# Shaping a nanobody against a HARE-type helix-turn-helix protein

The site on this target, an HTH HARE-type domain-containing protein from Planctomycetota, posed a problem of mixed chemistry. Alanines, a proline and a methionine offered nonpolar surface, but glutamates and arginines lay close by. A binder had to cover the nonpolar groups while leaving the charges with either water or a suitable partner.

Target sequence: MKTTKKNTKKQTSKKQTAKKPQAAKNVPAEPAKKMSGLDAAAKVLAEAGEPMNAKAIVETALAKGYWATGGKTPQGTLHAAMSREIVAKQDKSRFRKAARGMFELNR

Starting nanobody: QVQLVESGGGLVRPGGSLRLSCAASGSIDSSYSWGWYRQAPGKQRELVARIDSNGSTNYADSVKGRFTISRDNAKNAVYLQMNSLKPEDTAVYYCNALNSYYNPKIYWGQGTQVTVSS

Folding the sequences together gives this model.
Amino acid sequence: MKTTKKNTKKQTSKKQTAKKPQAAKNVPAEPAKKMSGLDAAAKVLAEAGEPMNAKAIVETALAKGYWATGGKTPQGTLHAAMSREIVAKQDKSRFRKAARGMFELNR
Amino acid sequence: QVQLVESGGGLVRPGGSLRLSCAASGSIDSSYSWGWYRQAPGKQRELVARIDSNGSTNYADSVKGRFTISRDNAKNAVYLQMNSLKPEDTAVYYCNALNSYYNPKIYWGQGTQVTVSS
Repeated sequence: MKTTKKNTKKQTSKKQTAKKPQAAKNVPAEPAKKMSGLDAAAKVLAEAGEPMNAKAIVETALAKGYWATGGKTPQGTLHAAMSREIVAKQDKSRFRKAARGMFELNR
Repeated sequence: QVQLVESGGGLVRPGGSLRLSCAASGSIDSSYSWGWYRQAPGKQRELVARIDSNGSTNYADSVKGRFTISRDNAKNAVYLQMNSLKPEDTAVYYCNALNSYYNPKIYWGQGTQVTVSS
């Protein structure tokens, strides 16, 4: 009786069992009601009316409740995402760089 | 410490022109990027025009072809030539300056009123 619990614990031997708790953690409770990170950034920038770096944008979006993130480095992720949109969409991007590392609305 | 002072605002009829100036007190260098912004009552402040350290410019769509931003590094100043003014250009206009390499701090002027009205 004493060692049978190892096999039940070893249901993680498939690694899929370990992913189950990780998958449950990766389902944010409110993403359907909150805007995406890029939409939140655009709203923050519109309300600020000035250039902001990605760290300030994230802090403001979280504080205002516009966005929820489970990521470990949300400012780096947001910086990369805004930069990709600028390159990909050019004049149609929601964002432009006012200076290195400083973003503002493109309109 | 840097202080920015706008001037050149006033009342003008539709179709008229104004030239705004923004001068820095104290020394800022050519690495600074400058911008003009405007805010109408009850609205969010918005970009009008920006000029970077290389002289490259960006304009809001609503002002392209009518407004021109320029800079004079010797005078530590930025200018906004506003032509073909419309009532919707009525706002307080602000300049700012920032240096992206060393200090993300943004220096703002106090603003100058521009009113376009019959």

All structures were modeled, and each verdict on binding was a prediction drawn from them, not a measurement. Numbering is sequential along each chain and follows no antibody scheme. Each mutant was built on and compared with the template, the best design up to that point.

## Arg50Pro/Asn58His/Asn96His/Leu98Glu

Arg50Pro/Asn58His/Asn96His/Leu98Glu was predicted to weaken binding greatly. In the template, binder Arg50, Asn58 and Leu98 rested against target Ala98, Arg96 and Pro51, respectively. The mutant could not be placed reliably. Proline may have disturbed a strand, or glutamate may have suited the nonpolar surface poorly.

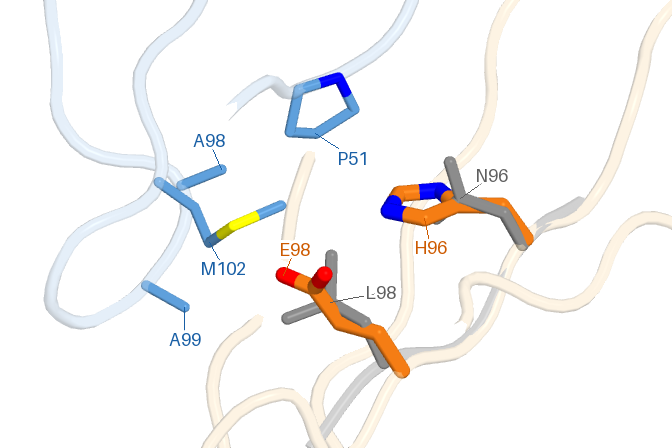
Leu98Glu and Asn96His are overlaid on the template's pose, with old side chains gray, new ones orange, and target Pro51, Ala98, Ala99 and Met102 blue. Throughout, dashed lines are the polar contacts of just the one model drawn; the discussion ignores those that don't recur across predictions.

## Asn96Asp/Leu98Val/Ser100Gly/Tyr101His

Predicted binding was much weaker with Asn96Asp/Leu98Val/Ser100Gly/Tyr101His, all in CDR3. Binder Leu98 had covered target Pro51, and binder Tyr101 had lain against target Arg100, while the other two residues only grazed the surface. Without a dependable model of the complex, the cause remained open.

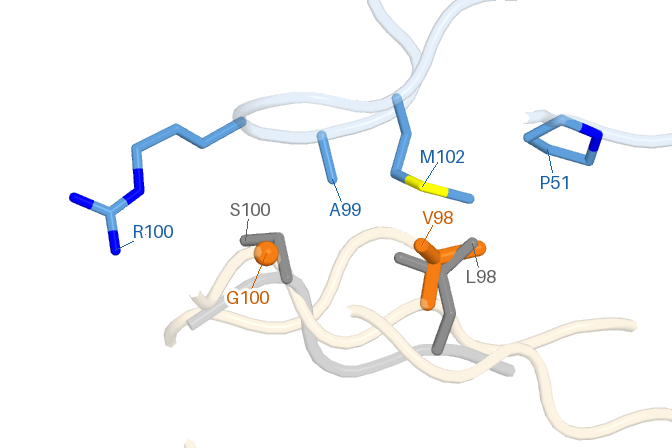
Ser100Gly and Leu98Val appear with target Pro51, Ala99, Arg100 and Met102.

## Asn58Tyr

Asn58Tyr, in CDR2, was expected to enhance affinity and became the template. Asparagine had simply leaned on target Arg96. Tyrosine kept that contact, met target Asn106, and formed hydrogen bonds to Asn106 and the backbone of target Arg107. Its longer, hydroxyl-tipped side chain probably supplied the reach. Meanwhile, binder Leu98 shifted from target Pro51 to Ala99 and Met102.

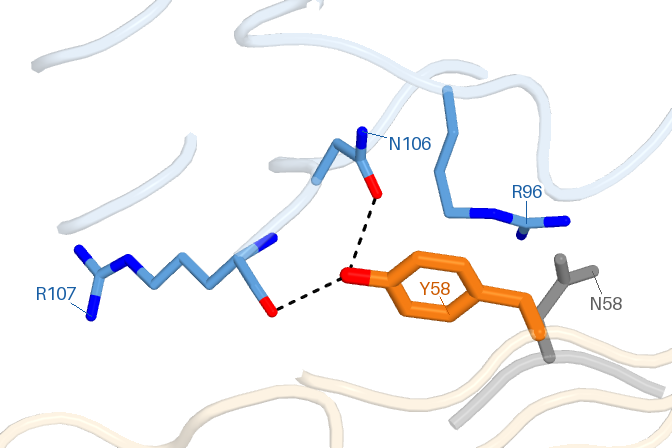
Asn58Tyr is shown beside target Arg96, Asn106 and Arg107.

## Ser33Arg/Arg50Glu/Leu98Phe/Ile106Leu

Ser33Arg/Arg50Glu/Leu98Phe/Ile106Leu was computed to be highly unfavorable, and no credible binding mode emerged. Binder Ser33, in CDR1, had hydrogen-bonded to the backbone of target Ala98, and binder Arg50 had formed a salt bridge with target Glu104. Reversing that charge could have caused repulsion, although crowding by the larger side chains was also plausible.

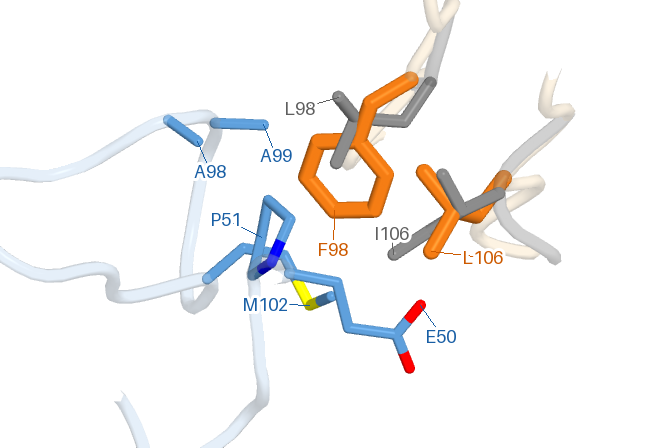
Leu98Phe and Ile106Leu are superimposed on the template's pose near target Glu50, Pro51, Ala99 and Met102.

## Asp52Leu

Asp52Leu was expected to reduce affinity sharply. This CDR2 aspartate had no lasting contact with the target, and the mutant's placement was uncertain, so the contacts did not explain the result.

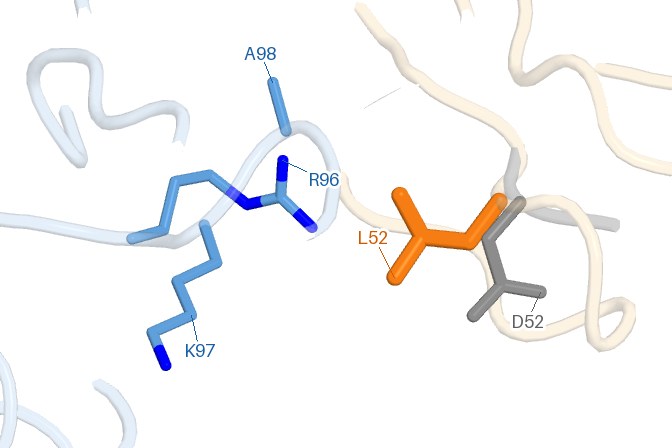
Asp52Leu is laid onto the template's pose beside target Arg96, Lys97 and Ala98.

## Asn54Gly/Tyr58Asn/Leu98Val/Asn103Asp

With Asn54Gly/Tyr58Asn/Leu98Val/Asn103Asp, predicted binding was far weaker and the bound arrangement unresolved. Binder Asn54 and Asn103 had lacked stable target partners, whereas Tyr58 had engaged target Arg96, Asn106 and Arg107. Removing the tyrosine probably contributed, though the other edits may have shared the cost.

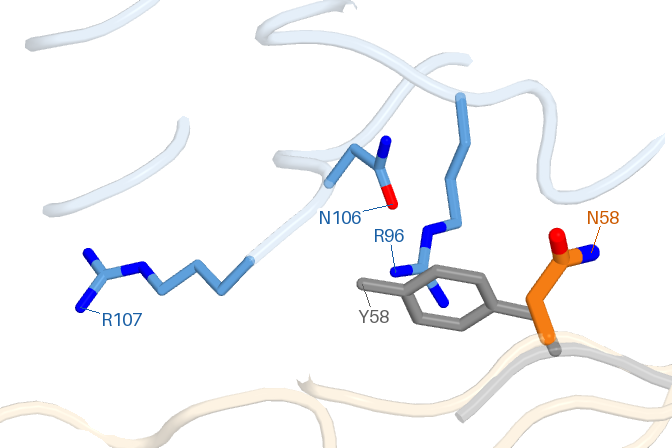
Tyr58Asn is drawn with target Arg96, Asn106 and Arg107.

## Leu98Val/Ser100Gly/Tyr101Glu/Ile106Leu

Leu98Val/Ser100Gly/Tyr101Glu/Ile106Leu was predicted to strengthen binding greatly, and all four CDR3 edits entered the template. Where binder Tyr101 had only rested against target Arg100, Glu101 formed a salt bridge. Binder Val98 fitted against target Ala98, Ala99 and Met102, while Gly100 gave up serine's hydrogen bond to the target Arg100 backbone.

Binder Leu106 covered target Glu50 and Pro51 in place of Pro51 and Met102, and framework Tyr37 gained packing on the same target loop. Charge pairing was an appealing explanation, but this mutant alone could not separate it from the repacking.

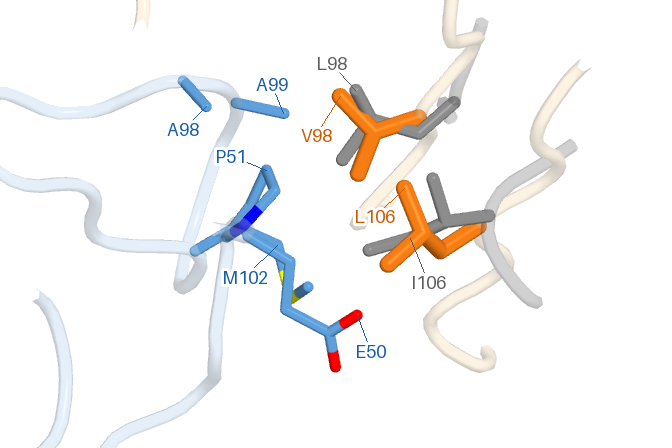
Leu98Val and Ile106Leu appear with target Glu50, Pro51, Ala98, Ala99 and Met102.

## Arg50Tyr/Val98Arg/Gly100Asp/Pro104Lys

Arg50Tyr/Val98Arg/Gly100Asp/Pro104Lys was computed to be strongly unfavorable and yielded no trustworthy complex. It removed the binder arginine paired with target Glu104 and put charges where binder Val98 and Pro104 had touched target Met102. Stripping water from charged groups is costly, which may have made them poor partners for methionine.

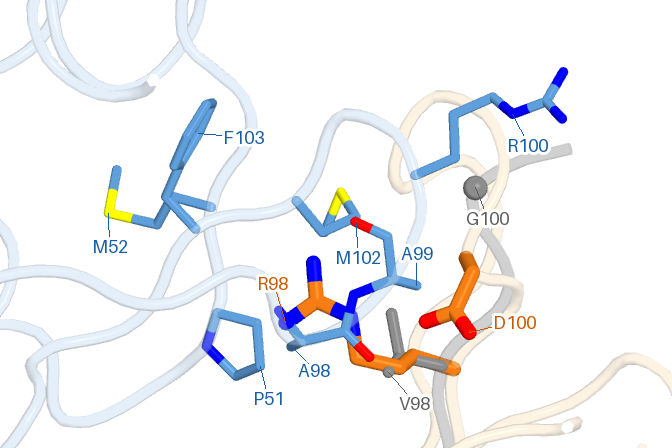
Val98Arg and Gly100Asp are overlaid on the template's pose near target Ala98, Ala99, Arg100 and Met102.

## Val98Tyr

Val98Tyr alone made predicted binding much weaker. Valine had nestled against target Ala98, Ala99 and Met102. The mutant had no well-defined placement, but a reasonable inference was that this space could not accommodate a large, rigid ring.

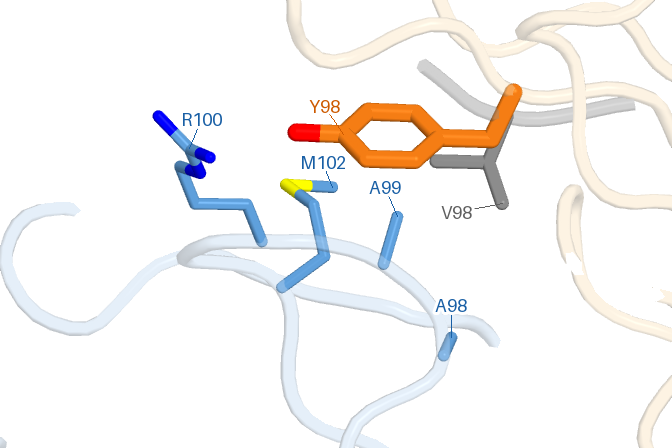
Val98Tyr is set onto the template's pose beside target Ala98, Ala99, Arg100 and Met102.

## Asn54Asp/Val98Leu/Gly100Ser/Leu106Ile

Asn54Asp/Val98Leu/Gly100Ser/Leu106Ile left predicted binding about the same, so the template was retained. Binder Leu98 added contact with target Pro51, and binder Ser100 regained its backbone hydrogen bond. However, framework Arg45 and Trp108 lost their salt bridge and hydrogen bond, respectively, to target Glu50.

This mutant undid three of the four adopted CDR3 edits and kept Glu101. That pointed to the glutamate as the main source of the earlier gain, provided Asn54Asp was not compensating.

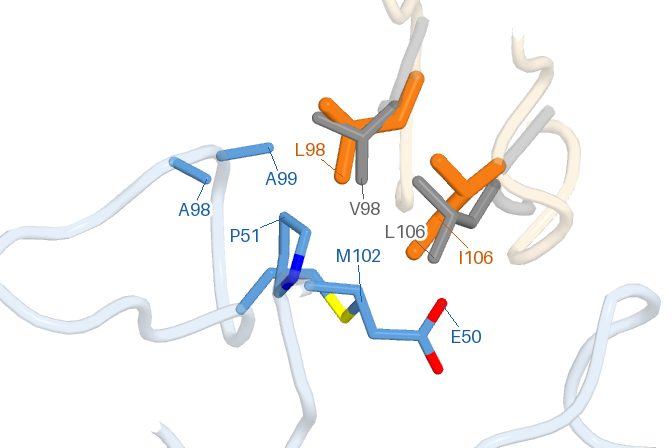
Val98Leu and Leu106Ile are shown with target Glu50, Pro51, Ala98, Ala99 and Met102.

## Asp52Leu with the edited CDR3

Asp52Leu was again predicted to weaken binding severely. The aspartate still had no persistent target partner, and the mutant could not be positioned with confidence, leaving the loss unexplained.

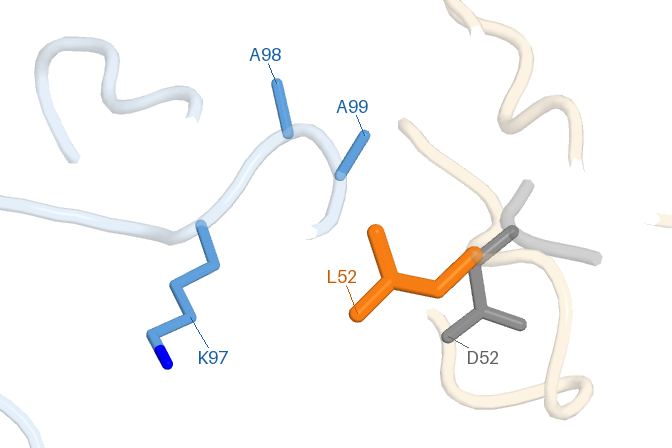
Asp52Leu appears near target Lys97, Ala98 and Ala99.

## Ser33Arg/Arg50Val/Val98Thr/Leu106Arg

Ser33Arg/Arg50Val/Val98Thr/Leu106Arg was expected to reduce affinity greatly. It removed the binder side chains that bonded to the target's Ala98 backbone and Glu104, and made two nonpolar CDR3 contact residues polar or charged. Any of these changes could have mattered, and no reliable structure distinguished them.

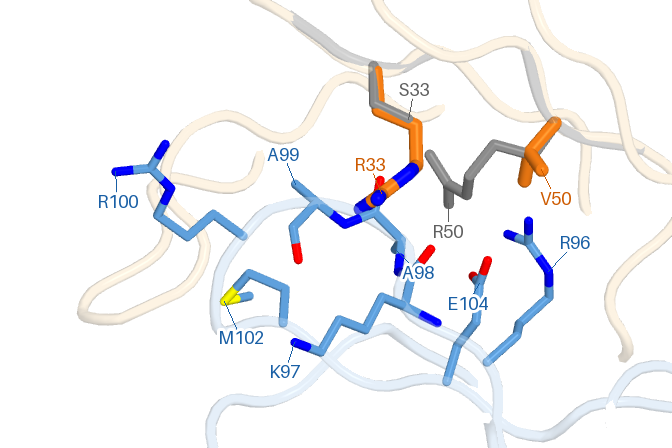
Arg50Val and Ser33Arg are superimposed on the template's pose near target Arg96, Ala98, Arg100 and Glu104.

## Tyr58Glu

Tyr58Glu was computed to be very unfavorable, even though glutamate formed a salt bridge with target Arg96. Tyrosine's packing and its hydrogen bond to target Asn106 disappeared, and binder Tyr37 lost its packing against target Gly49, Glu50 and Pro51. The new ion pair apparently could not replace the ring's broader fit.

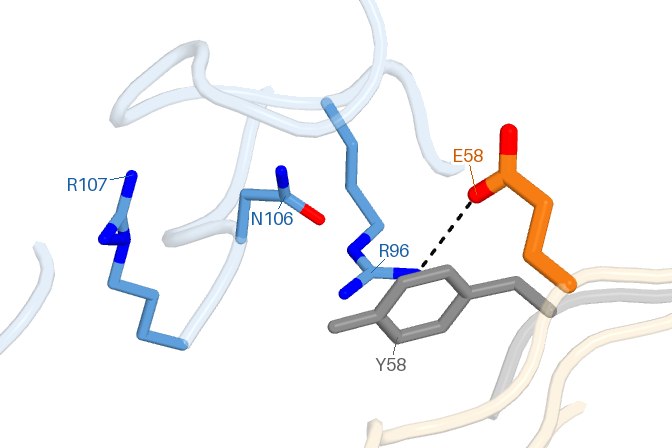
Tyr58Glu is shown with target Arg96, Asn106 and Arg107.

## Asn54Asp

Predicted binding was essentially unchanged by Asn54Asp, and the template stayed as it was. Neither side chain at this CDR2 position held a contact with the target. This neutrality supported the earlier inference about binder Glu101.

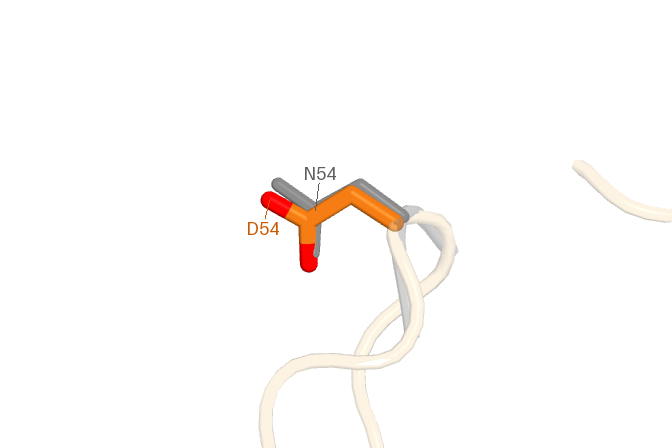
Asn54Asp is shown with no target residue near enough to draw.

## Tyr58Trp/Val98Ile/Gly100Val/Leu106Phe

Tyr58Trp/Val98Ile/Gly100Val/Leu106Phe was predicted to weaken binding by a wide margin. Every edit added bulk at the interface, and tryptophan replaced the tyrosine that had hydrogen-bonded to target Asn106. Crowding was plausible, but the modeled complex was too uncertain to show it.

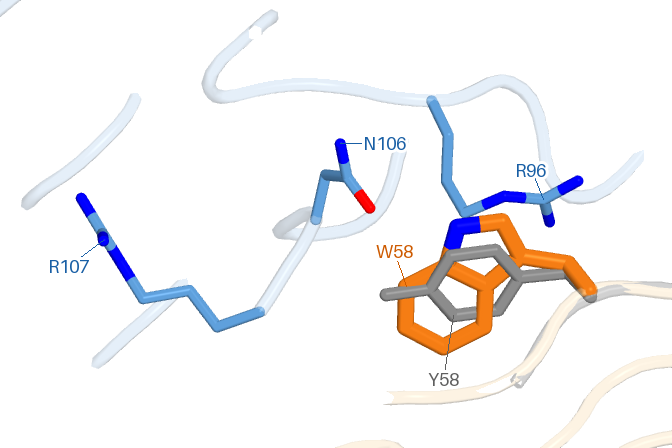
Tyr58Trp is overlaid on the template's pose beside target Arg96, Asn106 and Arg107.

## Leu106His

For Leu106His, predicted binding was far weaker, with no convincing bound orientation. Leucine had lain across target Glu50 and Pro51. A flat, polar imidazole was probably a poor substitute for an aliphatic side chain against the proline ring.

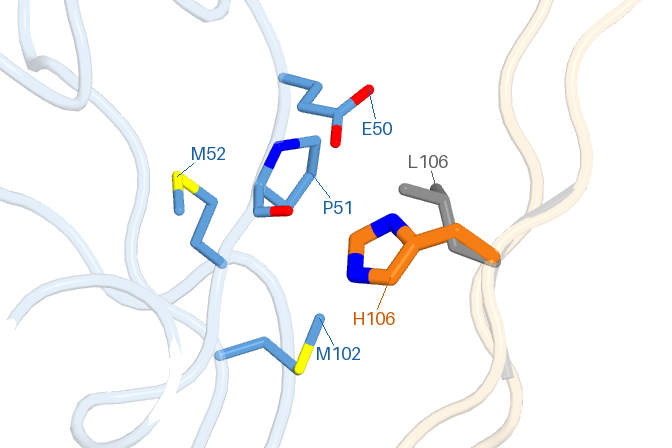
Leu106His is laid onto the template's pose near target Glu50, Pro51, Met52 and Met102.

## Tyr32Phe/Asp52Leu/Asn54Asp/Asn103Ser

Tyr32Phe/Asp52Leu/Asn54Asp/Asn103Ser, spanning all three CDRs, was computed to be favorable and became the template. Of the new residues, only Leu52 made steady contact, against the nonpolar target Ala98. Binder Tyr58 left target Asn106 and hydrogen-bonded to target Glu104 and the Lys97 backbone. Binder Arg50 also no longer sat close to the like charge of target Arg96.

Asp52Leu alone had twice been computed to be very unfavorable, so its effect seemed to depend on its companions. Asp54 might have replaced a charge that the loop needed, but no mutant isolated that pairing.

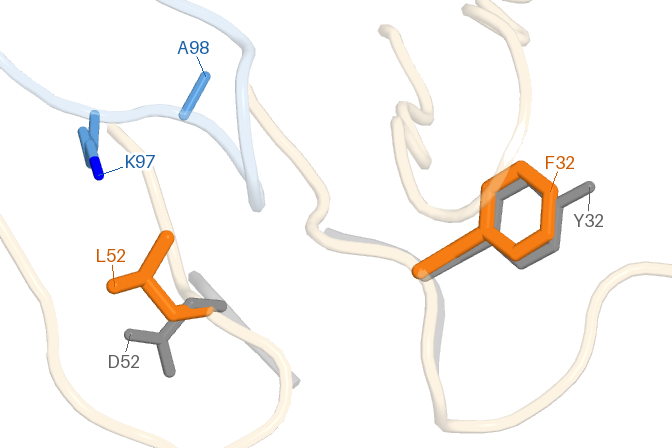
Asp52Leu and Tyr32Phe appear with target Lys97 and Ala98.

## Leu52Tyr/Ser56Arg/Val98Leu/Leu106Val

Leu52Tyr/Ser56Arg/Val98Leu/Leu106Val was expected to reduce affinity steeply. Binder Tyr52 added a hydrogen bond to the target Lys97 backbone and binder Leu98 reached target Pro51, while Arg56 found no stable partner. The shorter binder Val106 only brushed target Glu50 and Pro51, and framework Tyr37 and Leu47 lost packing. This loosening may have outweighed the additions, though no single edit could be blamed.

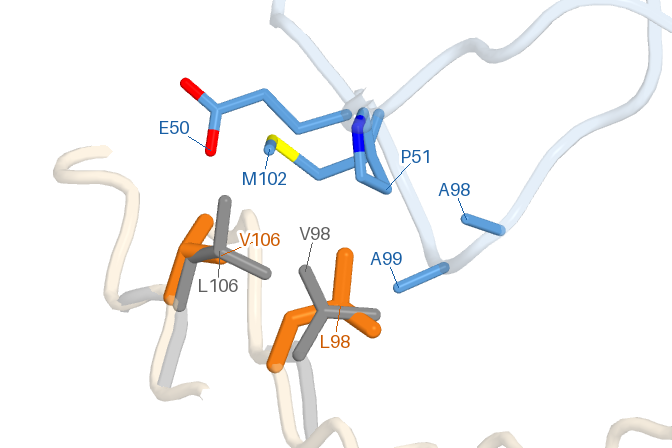
Val98Leu and Leu106Val are drawn with target Glu50, Pro51, Ala98, Ala99 and Met102.

## The resulting design and what the target favored

The best design carried Tyr32Phe/Asp52Leu/Asn54Asp/Asn58Tyr/Leu98Val/Ser100Gly/Tyr101Glu/Asn103Ser/Ile106Leu. Its interface was modeled with confidence, and its predicted binding was far stronger than that of the starting nanobody.

Final sequence: QVQLVESGGGLVRPGGSLRLSCAASGSIDSSFSWGWYRQAPGKQRELVARILSDGSTYYADSVKGRFTISRDNAKNAVYLQMNSLKPEDTAVYYCNAVNGEYSPKLYWGQGTQVTVSS

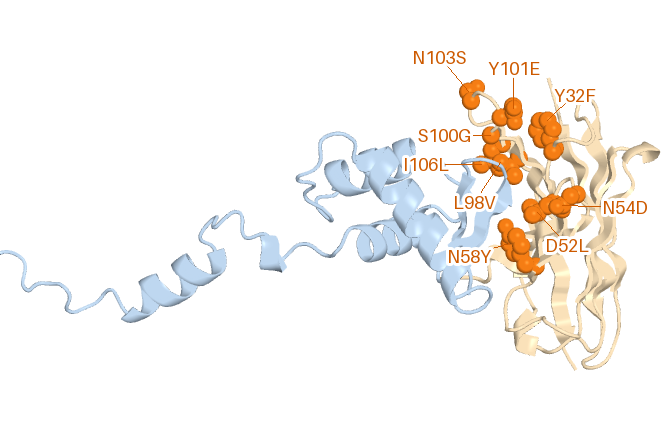
The whole final complex is shown with the target pale blue, the binder pale orange and the side chains that differ from the start as orange spheres.

The predictions favored modest aliphatic side chains on the nonpolar surface: valine or leucine at binder position 98 against target Ala98, Ala99 and Met102, and leucine or isoleucine at binder position 106 against target Pro51. Binder Pro104 added cover over target Met102, while binder Leu52 was favored only with its accompanying edits.

Around that patch, the models preferred complementary polar groups. Binder Glu101 paired with target Arg100, and binder Arg50 with target Glu104. Binder Tyr58 combined packing on target Arg96 with hydrogen bonding, and the small binder Ser33 bonded to the target backbone. The framework contributed through Tyr37, Arg45, Leu47 and Trp108 around target Glu50 and Glu104, although these binder positions were never varied.

Single edits argued against tyrosine at binder position 98, histidine at 106 and glutamate at 58. Combined edits suggested, less firmly, avoiding charges on the nonpolar patch, added bulk at several contacts, and the loss of binder Ser33 or Arg50. Overall, the predictions favored new salt bridges and hydrogen bonds when the surrounding packing was preserved.